# An antibody Fv against a tetratricopeptide repeat protein

The starting design is an antibody Fv that rests, mainly through its heavy-chain loops, on a largely helical surface of a tetratricopeptide repeat protein from Thiohalophilus sp. All structures and binding effects described here are inferred by computation, not observed in experiments.

Target sequence: MDADLLSRLVLYSNDSELVESIRKVAETGDIDAQYALGLIYAEGRGIEPDLVAAYRWLSRALEAGDKDAGDLRHIVLQQMNPLQIAEAEREQSGVCWQ

Starting design: VH: EVQLVESGGGLVQPGGSLRLSCAASGFNIIFKVIHWVRQAPGKGLEWVASISQYRGSTSYADSVKGRFTISADTSKNTAYLQMNSLRAEDTAVYYCARAMYPLNLFGGPYYGGYFRYWGQGTLVTVSS VL: DIQMTQSPSSLSASVGDRVTITCRASQSIYNSLAWYQQKPGKAPKLLIYSASTLYSGVPSRFSGSRSGTDFTLTISSLQPEDFATYYCQQYYSGNLTFGQGTKVEIK

Predicted starting complex, target first:
């Protein structure tokens, strides 16, 4: 992950352009970016909270080897309703609808 | 792979100072919580301090508050424990450990203050 | 501070024995409790978190349970590699605390 991007995250930016930059890095398979994006969507940092997106990104981080992402995904899951769970599982078919 | 490597331990006189380092690899410390946990010879485990860069917060045990300062340098992926006014009872092996980010969505109990990964430890001896 | 009272301080057991270790919290901590195994000269290893959740790669002979503020680590059939010191740790409050430890020795 780019050191400049990390520094901006430490400074706590509510910048949606920053979130989009992190998303692009996460899409390349970067585990730290996937984990970070899961946190960003769960808490709504710089964007509106989105538990479905948080679940999906944490799932990718977990699959890539971040065991903490599994524990965080479990916390997110406990706050999701059945429609959100169904939405998240539909994404598992390899199609992103967001 | 995830690794944590402590350094900076040694012999120091009472009232002295020492800085410990915890170099992290295989993950970025900004999105995790780094803790220091110590163990006096032949004794149990005692939590010392924690830092979350992403949350922007630090915490300290009462036994070290005002004497120890935890910090991190994201460019070096390294956490530090600055120990001042050292006492004989601070003699211990100091471990750094990693915990997950403490996500709290609805004000419930914090989650994730358990330690999946530990360093090897560094010995601090405070003796005249 | 939340005190964790761990018992016994030590025990002797034979390979194959069922071993039970307890921790009592001084207040409700819900399921915010972890168990660790530590061998001499080594860092602790996580066994269980959330009172009863087995950490990845930990043998199924280890289990954890909760009844109110009483927590139990059970080893269903002790193996030679299980002789170690065990610690409980609460993480309900930001001021984390450990039990005093239980040394499990060969009989």
């Amino acid at each position: 992950m780019d050191a400049d991007l990390l520094s901006r995250l430490v400074l706590y930016s509510n910048d949606s352009e920053l979130v989009e930059s992190i998303r692009k890095v996460a899409e390349t398979g970067d585990i730290d970016a996937q984990y970070a994006l899961g946190l960003i969507y769960a808490e709504g940092r710089g964007i509106e909270p989105d538990l479905v997106a948080a679940y999906r990104w944490l799932s990718r981080a977990l699959e890539a080897g971040d065991k903490d992402a599994g524990d965080l995904r479990h916390i997110v899951l406990q706050q999701m309703n059945p429609l959100q769970i169904a939405e998240a599982e539909r994404e598992q078919s390899g199609v992103c609808w967001q | 792979e995830v690794q944590l490597v402590e350094s900076g331990g040694g012999l120091v006189q009472p009232g002295g100072s020492l800085r410990l380092s915890c170099a992290a690899s295989g993950f970025n410390i900004i999105f995790k919580v780094i803790h220091w946990v110590r163990q006096a010879p032949g004794k149990g485990l005692e939590w010392v301090a924690s830092i979350s860069q992403y949350r922007g917060s630090t915490s300290y045990a009462d036994s070290v508050k005002g004497r120890f300062t935890i910090s991190a340098d994201t460019s070096k992926n390294t956490a530090y424990l600055q120990m001042n006014s050292l006492r004989a009872e601070d003699t211990a092996v100091y471990y750094c450990a990693r915990a997950m980010y403490p996500l709290n969505l609805f004000g419930g109990p914090y989650y994730g203050g358990y330690f999946r990964y530990w360093g090897q430890g560094t010995l601090v001896t405070v003796s005249s | 501070d939340i005190q964790m009272t761990q018992s016994p301080s030590s025990l002797s057991a034979s390979v194959g024995d069922r071993v039970t270790i307890t921790c009592r919290a001084s207040q409700s901590i819900y399921n915010s409790l972890a168990w660790y195994q530590q061998k001499p000269g080594k860092a602790p290893k996580l066994l269980i978190y959330s009172a009863s959740t087995l950490y990845s790669g930990v043998p199924s002979r280890f289990s954890g349970s909760r009844s109110g503020t009483d927590f139990t680590l059970t080893i269903s059939s002790l193996q030679p590699e299980d002789f170690a010191t065990y610690y409980c740790q609460q993480y309900y409050s930001g001021n984390l605390t450990f039990g005093q430890g239980t040394k499990v020795e060969i009989k």

Numbering runs sequentially along each chain. CDR-H1 lies against target Leu6, Leu9 and Tyr35, while CDR-H2 meets target Leu39 and Arg45. The long CDR-H3 reaches from the target's acidic Asp68 and Asp71 across to its Ala42, Ile75 and Gln79. Light-chain Tyr49 adds a hydrogen bond to target Asp71.

## CDR-H2 and the surrounding loops

Carrying heavy-chain Tyr54 to Leu, the binder in trial 1 is predicted to bind like the parent sequence, meaning the best design so far, which stays unchanged. The tyrosine lies against target Leu39 and Arg45, with a backbone hydrogen bond to the latter. Leucine loses that bond and trades Leu39 for target Leu9. A new hydrogen bond from heavy-chain Tyr101 to target Arg45 may compensate.

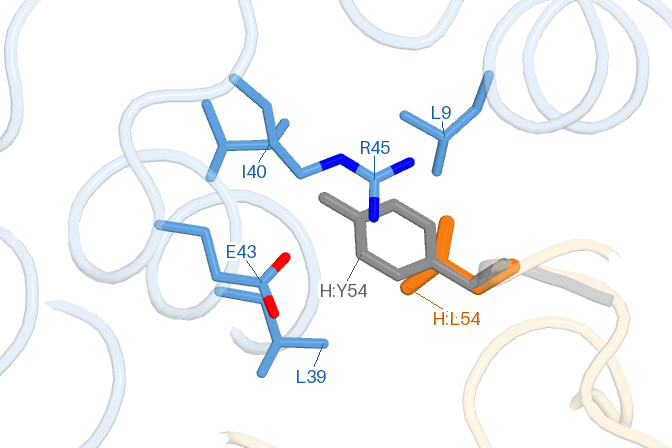
Heavy-chain Tyr54 (gray) to Leu (orange), with target Leu9, Leu39 and Arg45 in blue. Here and below, any dashes link polar atoms that lie close in one sampled model; the description keeps to bonds found in a majority of the models.

In trial 2, calculations indicate that heavy-chain Phe31 to Trp, Tyr54 to Phe, Leu103 to Ile and Tyr114 to Trp together strongly disfavor complex formation. Heavy-chain Trp31 keeps the old contacts and Phe54 broadens them. However, Ile103 retains target Leu72 while losing Ala42, Glu43 and Ile75, and Trp114 no longer hydrogen-bonds to target Asp71. These losses are plausible causes, though neither is isolated.

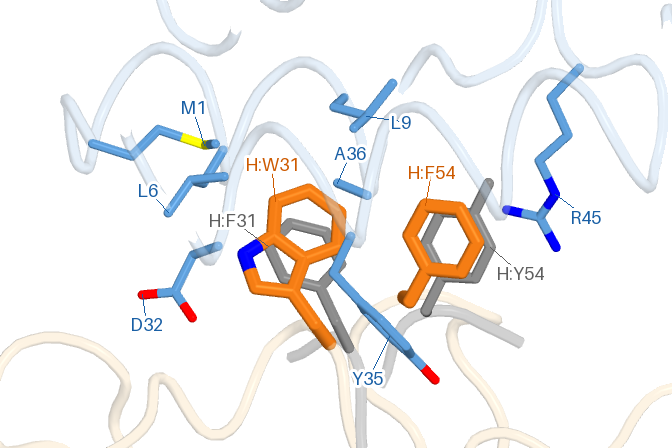
Heavy-chain Phe31 to Trp and Tyr54 to Phe, with target Leu6, Leu9, Tyr35 and Arg45.

Against the parent sequence, heavy-chain Phe31 to Asp, Lys32 to Leu, Leu103 to Phe and Tyr111 to Trp in trial 3 are predicted to give a far poorer binder. The variant cannot be placed reliably, so its contacts are unknown. In the parent's pose, it would bring a carboxylate to the nonpolar patch around target Leu6 and remove the lysine that pairs with target Asp66 and Asp68.

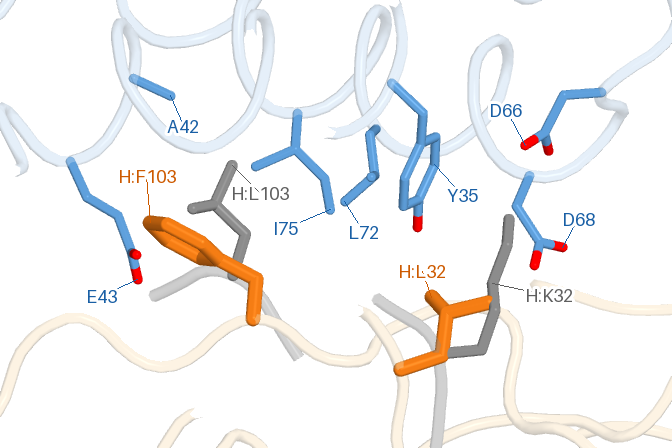
Heavy-chain Leu103 to Phe and Lys32 to Leu, laid onto the parent's pose, with target Asp66, Asp68, Leu72 and Ile75.

With heavy-chain Tyr54 to Phe alone, the binder in trial 4 is predicted to bind better. The ring keeps its contacts with target Leu39 and Arg45, the backbone hydrogen bond survives, and target Ile40 comes within reach. Removing the hydroxyl probably suits this largely nonpolar spot. Elsewhere, heavy-chain Tyr101 settles against target Tyr35. The edit is carried forward into the parent sequence.

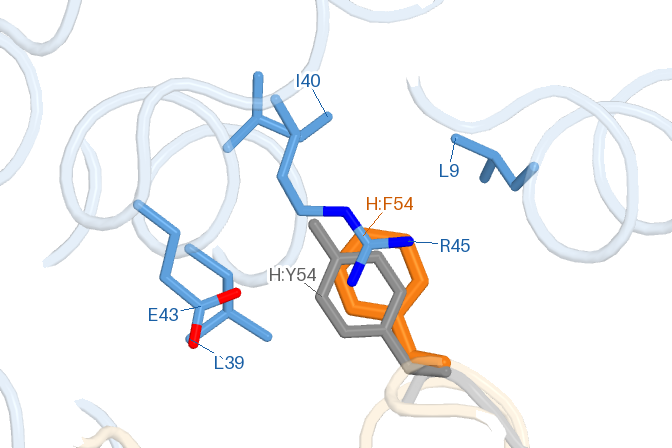
Heavy-chain Tyr54 to Phe, with target Leu39, Ile40 and Arg45.

Trial 5 combines heavy-chain Arg55 to Lys and Tyr114 to Arg with light-chain Tyr55 to Phe and Ser56 to Arg, a set calculated to strongly disfavor the complex. The lysine preserves a salt bridge to target Glu43, but heavy-chain Arg114 loses the hydrogen bond to target Asp71. Light-chain Phe55 finds no lasting partner, and light-chain Arg56 approaches target Lys67, where like charges may repel.

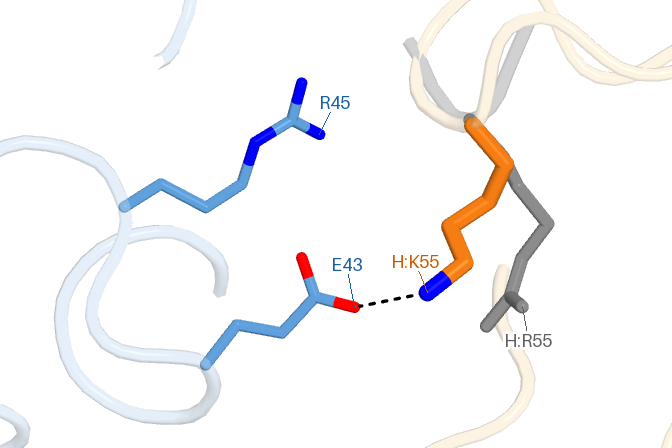
Heavy-chain Arg55 to Lys, with target Glu43 and Arg45.

Relative to the parent sequence, heavy-chain Phe54 to Glu in trial 6 is predicted to leave a much poorer binder. Glutamate forms a salt bridge with target Arg45 and touches Val10, but gives up the backbone hydrogen bond and the packing against target Leu39 and Ile40. Heavy-chain Arg55 also comes close to the like-charged target Arg45. An ion pair seems a poor substitute for covering this nonpolar surface.

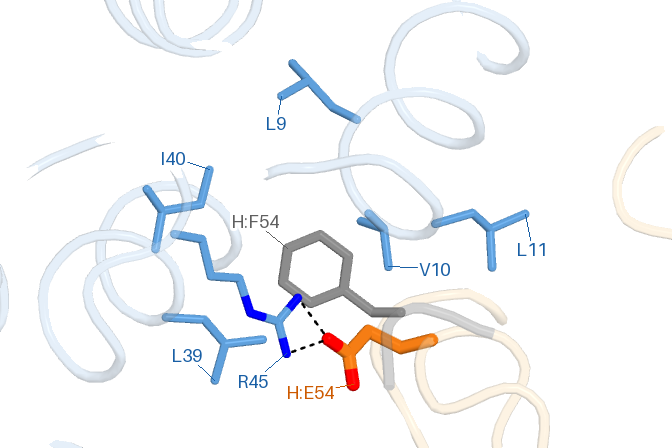
Heavy-chain Phe54 to Glu, with target Val10, Leu39, Ile40 and Arg45.

Carrying heavy-chain Ile30 to Met, Phe54 to Leu, Leu105 to Lys and Tyr111 to Arg, the binder in trial 7 is expected to bind far worse. Heavy-chain Met30 keeps the old contacts, but Leu54 only grazes the target. Lys105 leaves target Ala42, Val76 and Gln79 for Glu43, and Arg111 loses target Ile75. Reduced nonpolar packing at several sites is the likely cost.

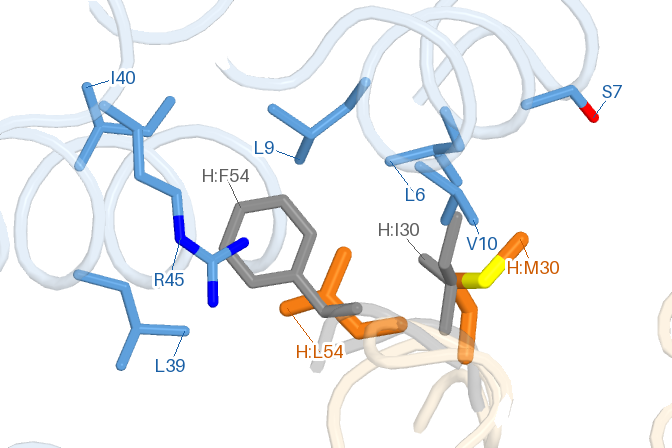
Heavy-chain Phe54 to Leu and Ile30 to Met, with target Leu6, Val10, Leu39 and Arg45.

## CDR-H1 and the surface around target Tyr35

In trial 8, calculations indicate that heavy-chain Lys32 to Tyr disfavors complex formation. The lysine rests on target Tyr35 and forms salt bridges with target Asp66 and Asp68. Tyrosine lies against Tyr35 and Asp68 but offers no charge, which suggests that filling the space is not enough beside these carboxylates.

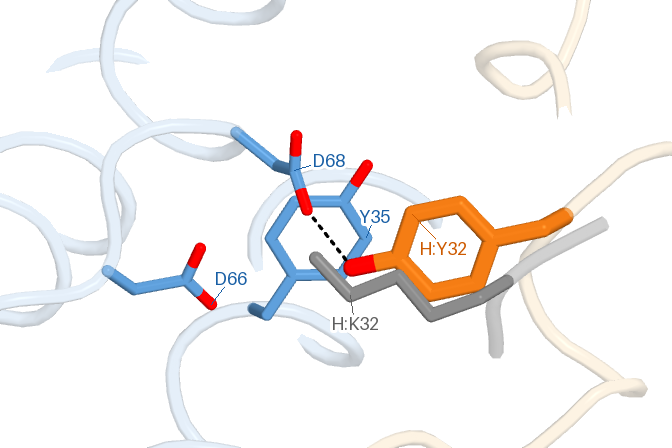
Heavy-chain Lys32 to Tyr, with target Tyr35, Asp66 and Asp68.

Against the parent sequence, heavy-chain Lys32 to Arg, Arg55 to His and Met100 to Pro with light-chain Tyr55 to Glu are predicted to make a better binder in trial 9. Heavy-chain Arg32, with its broad guanidinium group, keeps the lysine's salt bridges and also reaches target Asp32. Heavy-chain His55 gives up the bridge to target Glu43, and Pro100 keeps target Asp68 but loses Asp71 and Leu72. Light-chain Glu55, like the tyrosine before it, only brushes target Lys67. The arginine is an attractive explanation but is not tested alone, and all four edits are carried forward.

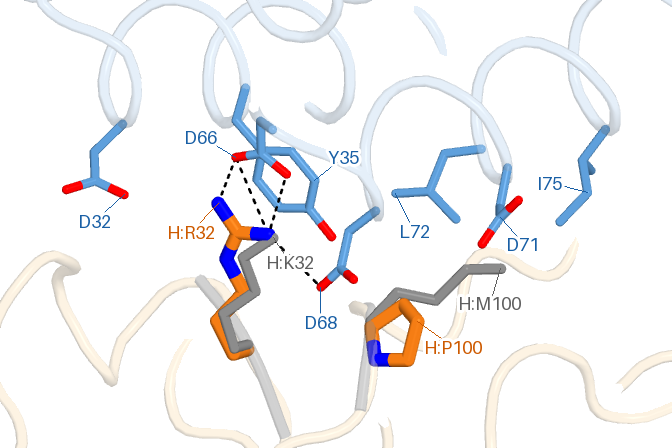
Heavy-chain Lys32 to Arg and Met100 to Pro, with target Asp32, Asp66, Asp68 and Leu72.

With heavy-chain Phe31 to Tyr and Tyr117 to Glu, the binder in trial 10 is predicted to bind worse than the new parent sequence. The pose shifts, and heavy-chain Tyr31 loses target Met1, Leu6 and Leu9 while gaining Val10. Its hydroxyl may fit this nonpolar patch poorly, although heavy-chain Glu117, which loses a faint contact with target Lys67, could also contribute.

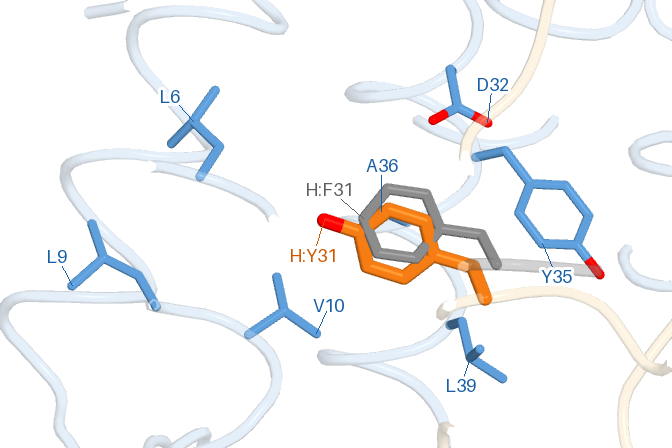
Heavy-chain Phe31 to Tyr, with target Leu6, Leu9, Val10 and Tyr35.

## CDR-H3 and its neighbors

For trial 11, calculations indicate that heavy-chain Leu105 to Pro with light-chain Glu55 to Thr disfavors the complex. The leucine fits against target Ala42 and Gln79, whereas proline scarcely reaches Ala42, and the threonine has no stable contact. Heavy-chain Arg32 also loses its bridge to target Asp68. Proline may both reduce packing and constrain the loop, but the edits are not separated.

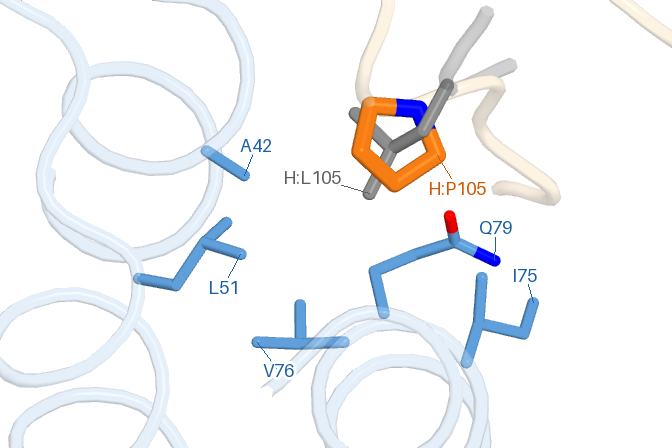
Heavy-chain Leu105 to Pro, with target Ala42, Val76 and Gln79.

Compared with the parent sequence, heavy-chain Gly108 to Thr in trial 12 is predicted to leave binding about the same. Neither residue stays in contact with the target. Nearby gains, including a backbone hydrogen bond between heavy-chain Asn104 and target Glu43, bring no evident benefit, and the edit is not kept.

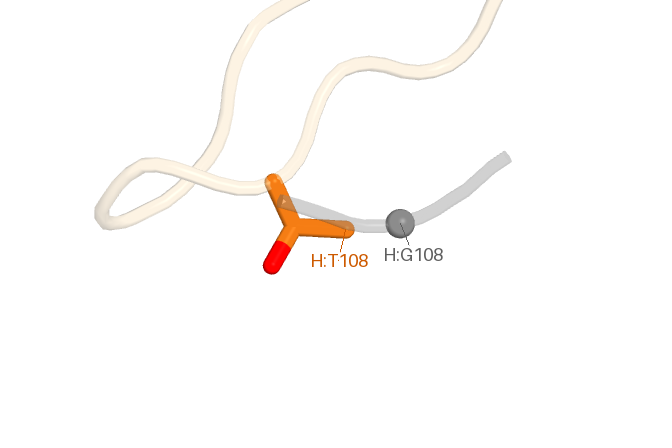
Heavy-chain Gly108 to Thr, with no target residue near enough to draw.

Carrying heavy-chain Phe31 to Met and Tyr101 to Gly, the binder in trial 13 is expected to bind like the parent sequence, which is retained. Methionine keeps only target Ala36, and glycine gives up the tyrosine's packing and its hydrogen bonds to target Tyr35, Glu43 and Arg45. Heavy-chain Pro100 and His55 pick up hydrogen bonds to target Tyr35 and Glu43, respectively, yet the contacts do not fully explain why so much loss is tolerated.

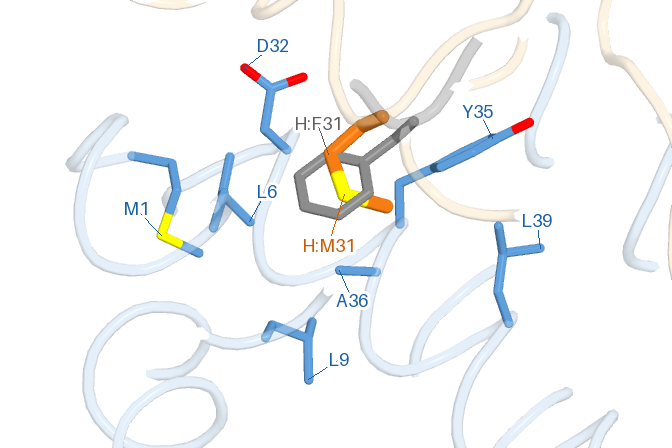
Heavy-chain Phe31 to Met, with target Leu6, Leu9, Tyr35 and Ala36.

In trial 14, calculations indicate that heavy-chain Phe106 to Gly is neutral toward complex formation, so the parent sequence stands. Packing against target Gln79 dwindles to a glancing contact. The ring apparently contributes little beside this polar side chain.

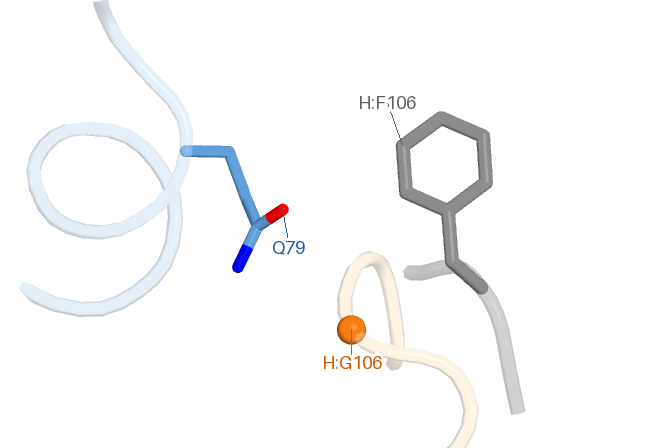
Heavy-chain Phe106 to Gly beside target Gln79, with the old binder laid onto the new pose.

## The target's acidic patch and adjoining helices

Against the parent sequence, heavy-chain Arg32 to Asn in trial 15 is predicted to give a far poorer binder. Asparagine touches and hydrogen-bonds to target Tyr35, but the arginine's salt bridges to target Asp32, Asp66 and Asp68 vanish. A new bridge from heavy-chain Arg98 to target Asp66 does not make up the difference. Together with trial 8, this points to a need for positive charge at heavy-chain position 32.

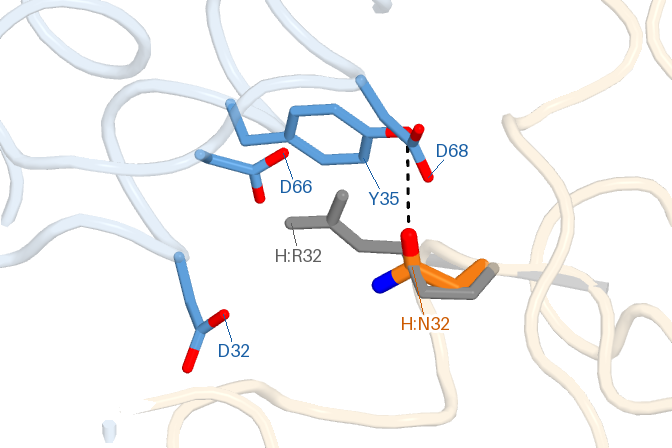
Heavy-chain Arg32 to Asn, with target Asp32, Tyr35, Asp66 and Asp68.

With heavy-chain Phe106 to Gly and Tyr114 to Met, the binder in trial 16 is predicted to bind better, and both edits are carried forward. Glycine again only skims target Gln79, and methionine gives up the hydrogen bond to target Asp71. However, heavy-chain Tyr111 now lies against Asp71, and light-chain Glu55 forms a salt bridge with target Lys67. Since the glycine alone is neutral, the gain seems to depend on the methionine, by itself or in combination. Its flexibility may let neighbors settle closer.

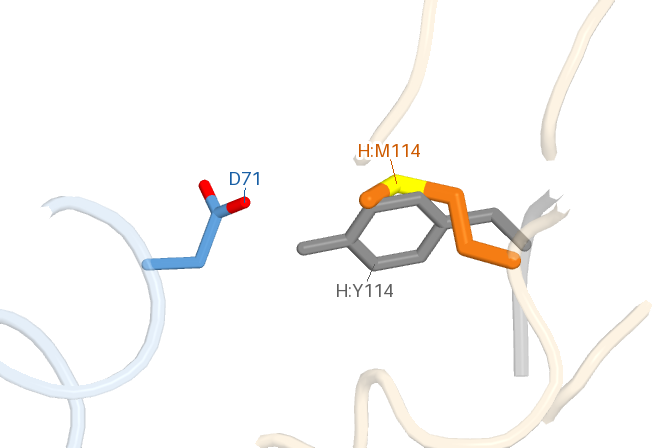
Heavy-chain Tyr114 to Met, with target Asp71.

In trial 17, heavy-chain Arg32 to Tyr with Leu103 to Trp is calculated to strongly disfavor complex formation. Tyrosine hydrogen-bonds to target Asp66 but cannot replace the salt bridges. Tryptophan reaches target Leu51 and Val76 while losing Leu72. The missing charge fits the earlier pattern, leaving the effect of the larger ring uncertain.

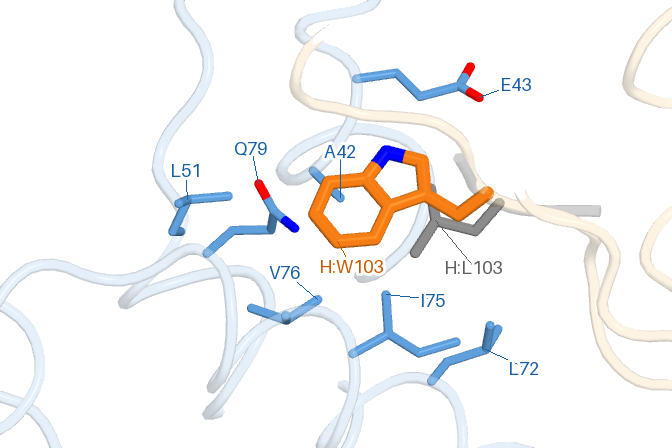
Heavy-chain Leu103 to Trp, with target Ala42, Leu51, Leu72, Ile75 and Val76.

Relative to the parent sequence, heavy-chain Asn28 to Ser, Gln53 to Pro, Tyr101 to Ser and Pro109 to Thr in trial 18 are predicted to leave a poorer binder. Both serines keep their backbone hydrogen bonds, but heavy-chain Ser28 loses packing against target Leu6 and Asp32, and Ser101 loses the bonds to target Glu43 and Arg45. Heavy-chain Pro53 hardly meets target Val10, and Thr109 leaves target Ile75 and Gln78. These scattered losses probably add up.

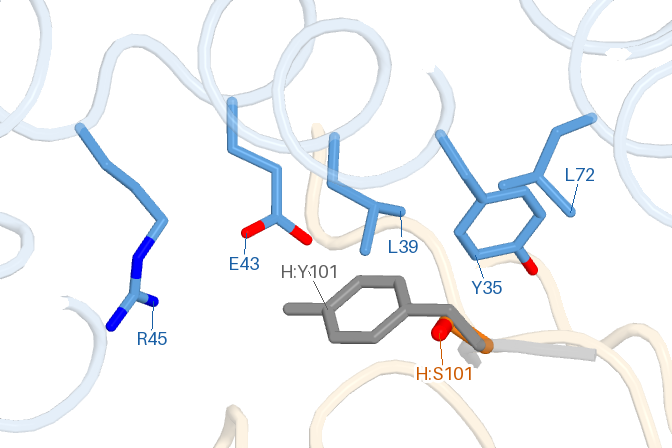
Heavy-chain Tyr101 to Ser, with target Tyr35, Leu39, Glu43 and Arg45.

## The interface as a whole

The best design is that of trial 16, predicted to bind far better than the start. It carries heavy-chain Lys32 to Arg, Tyr54 to Phe, Arg55 to His, Met100 to Pro, Phe106 to Gly and Tyr114 to Met, with light-chain Tyr55 to Glu, and its interface is modelled with confidence.

Final design: VH: EVQLVESGGGLVQPGGSLRLSCAASGFNIIFRVIHWVRQAPGKGLEWVASISQFHGSTSYADSVKGRFTISADTSKNTAYLQMNSLRAEDTAVYYCARAPYPLNLGGGPYYGGMFRYWGQGTLVTVSS VL: DIQMTQSPSSLSASVGDRVTITCRASQSIYNSLAWYQQKPGKAPKLLIYSASTLESGVPSRFSGSRSGTDFTLTISSLQPEDFATYYCQQYYSGNLTFGQGTKVEIK

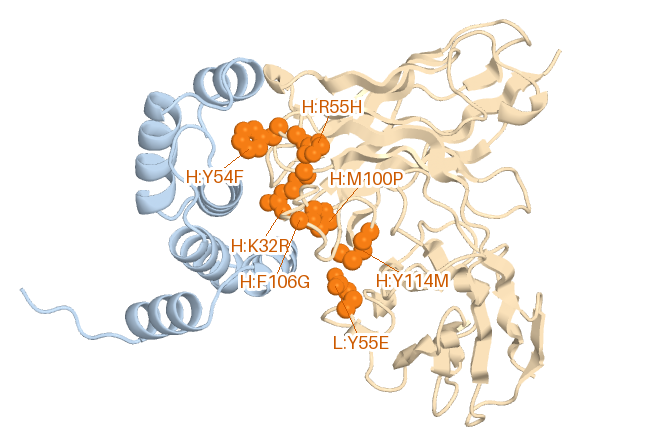
The final complex, with the target pale blue, the binder pale orange and side chains that differ from the start as orange spheres.

The predictions most clearly favor a positive side chain at heavy-chain position 32, where arginine pairs with target Asp32, Asp66 and Asp68, and phenylalanine at heavy-chain position 54, over target Leu39 and Ile40. Heavy-chain Arg98 and Arg116 add charge pairing at the acidic patch, while light-chain Glu55 meets target Lys67, apparently helped by methionine at heavy-chain position 114.

On the weaker evidence of combined edits, they also favor nonpolar side chains at heavy-chain positions 30 and 31, near target Leu6, and leucines at 103 and 105, near target Ala42 and Ile75. Heavy-chain positions 106 and 108 tolerate the changes tried, and even the well-connected Tyr101 is replaceable in one combination. The predictions argue against neutral residues at heavy-chain position 32 and glutamate at 54 and, more tentatively, against charges on the nonpolar patches or a positive side chain beside target Lys67.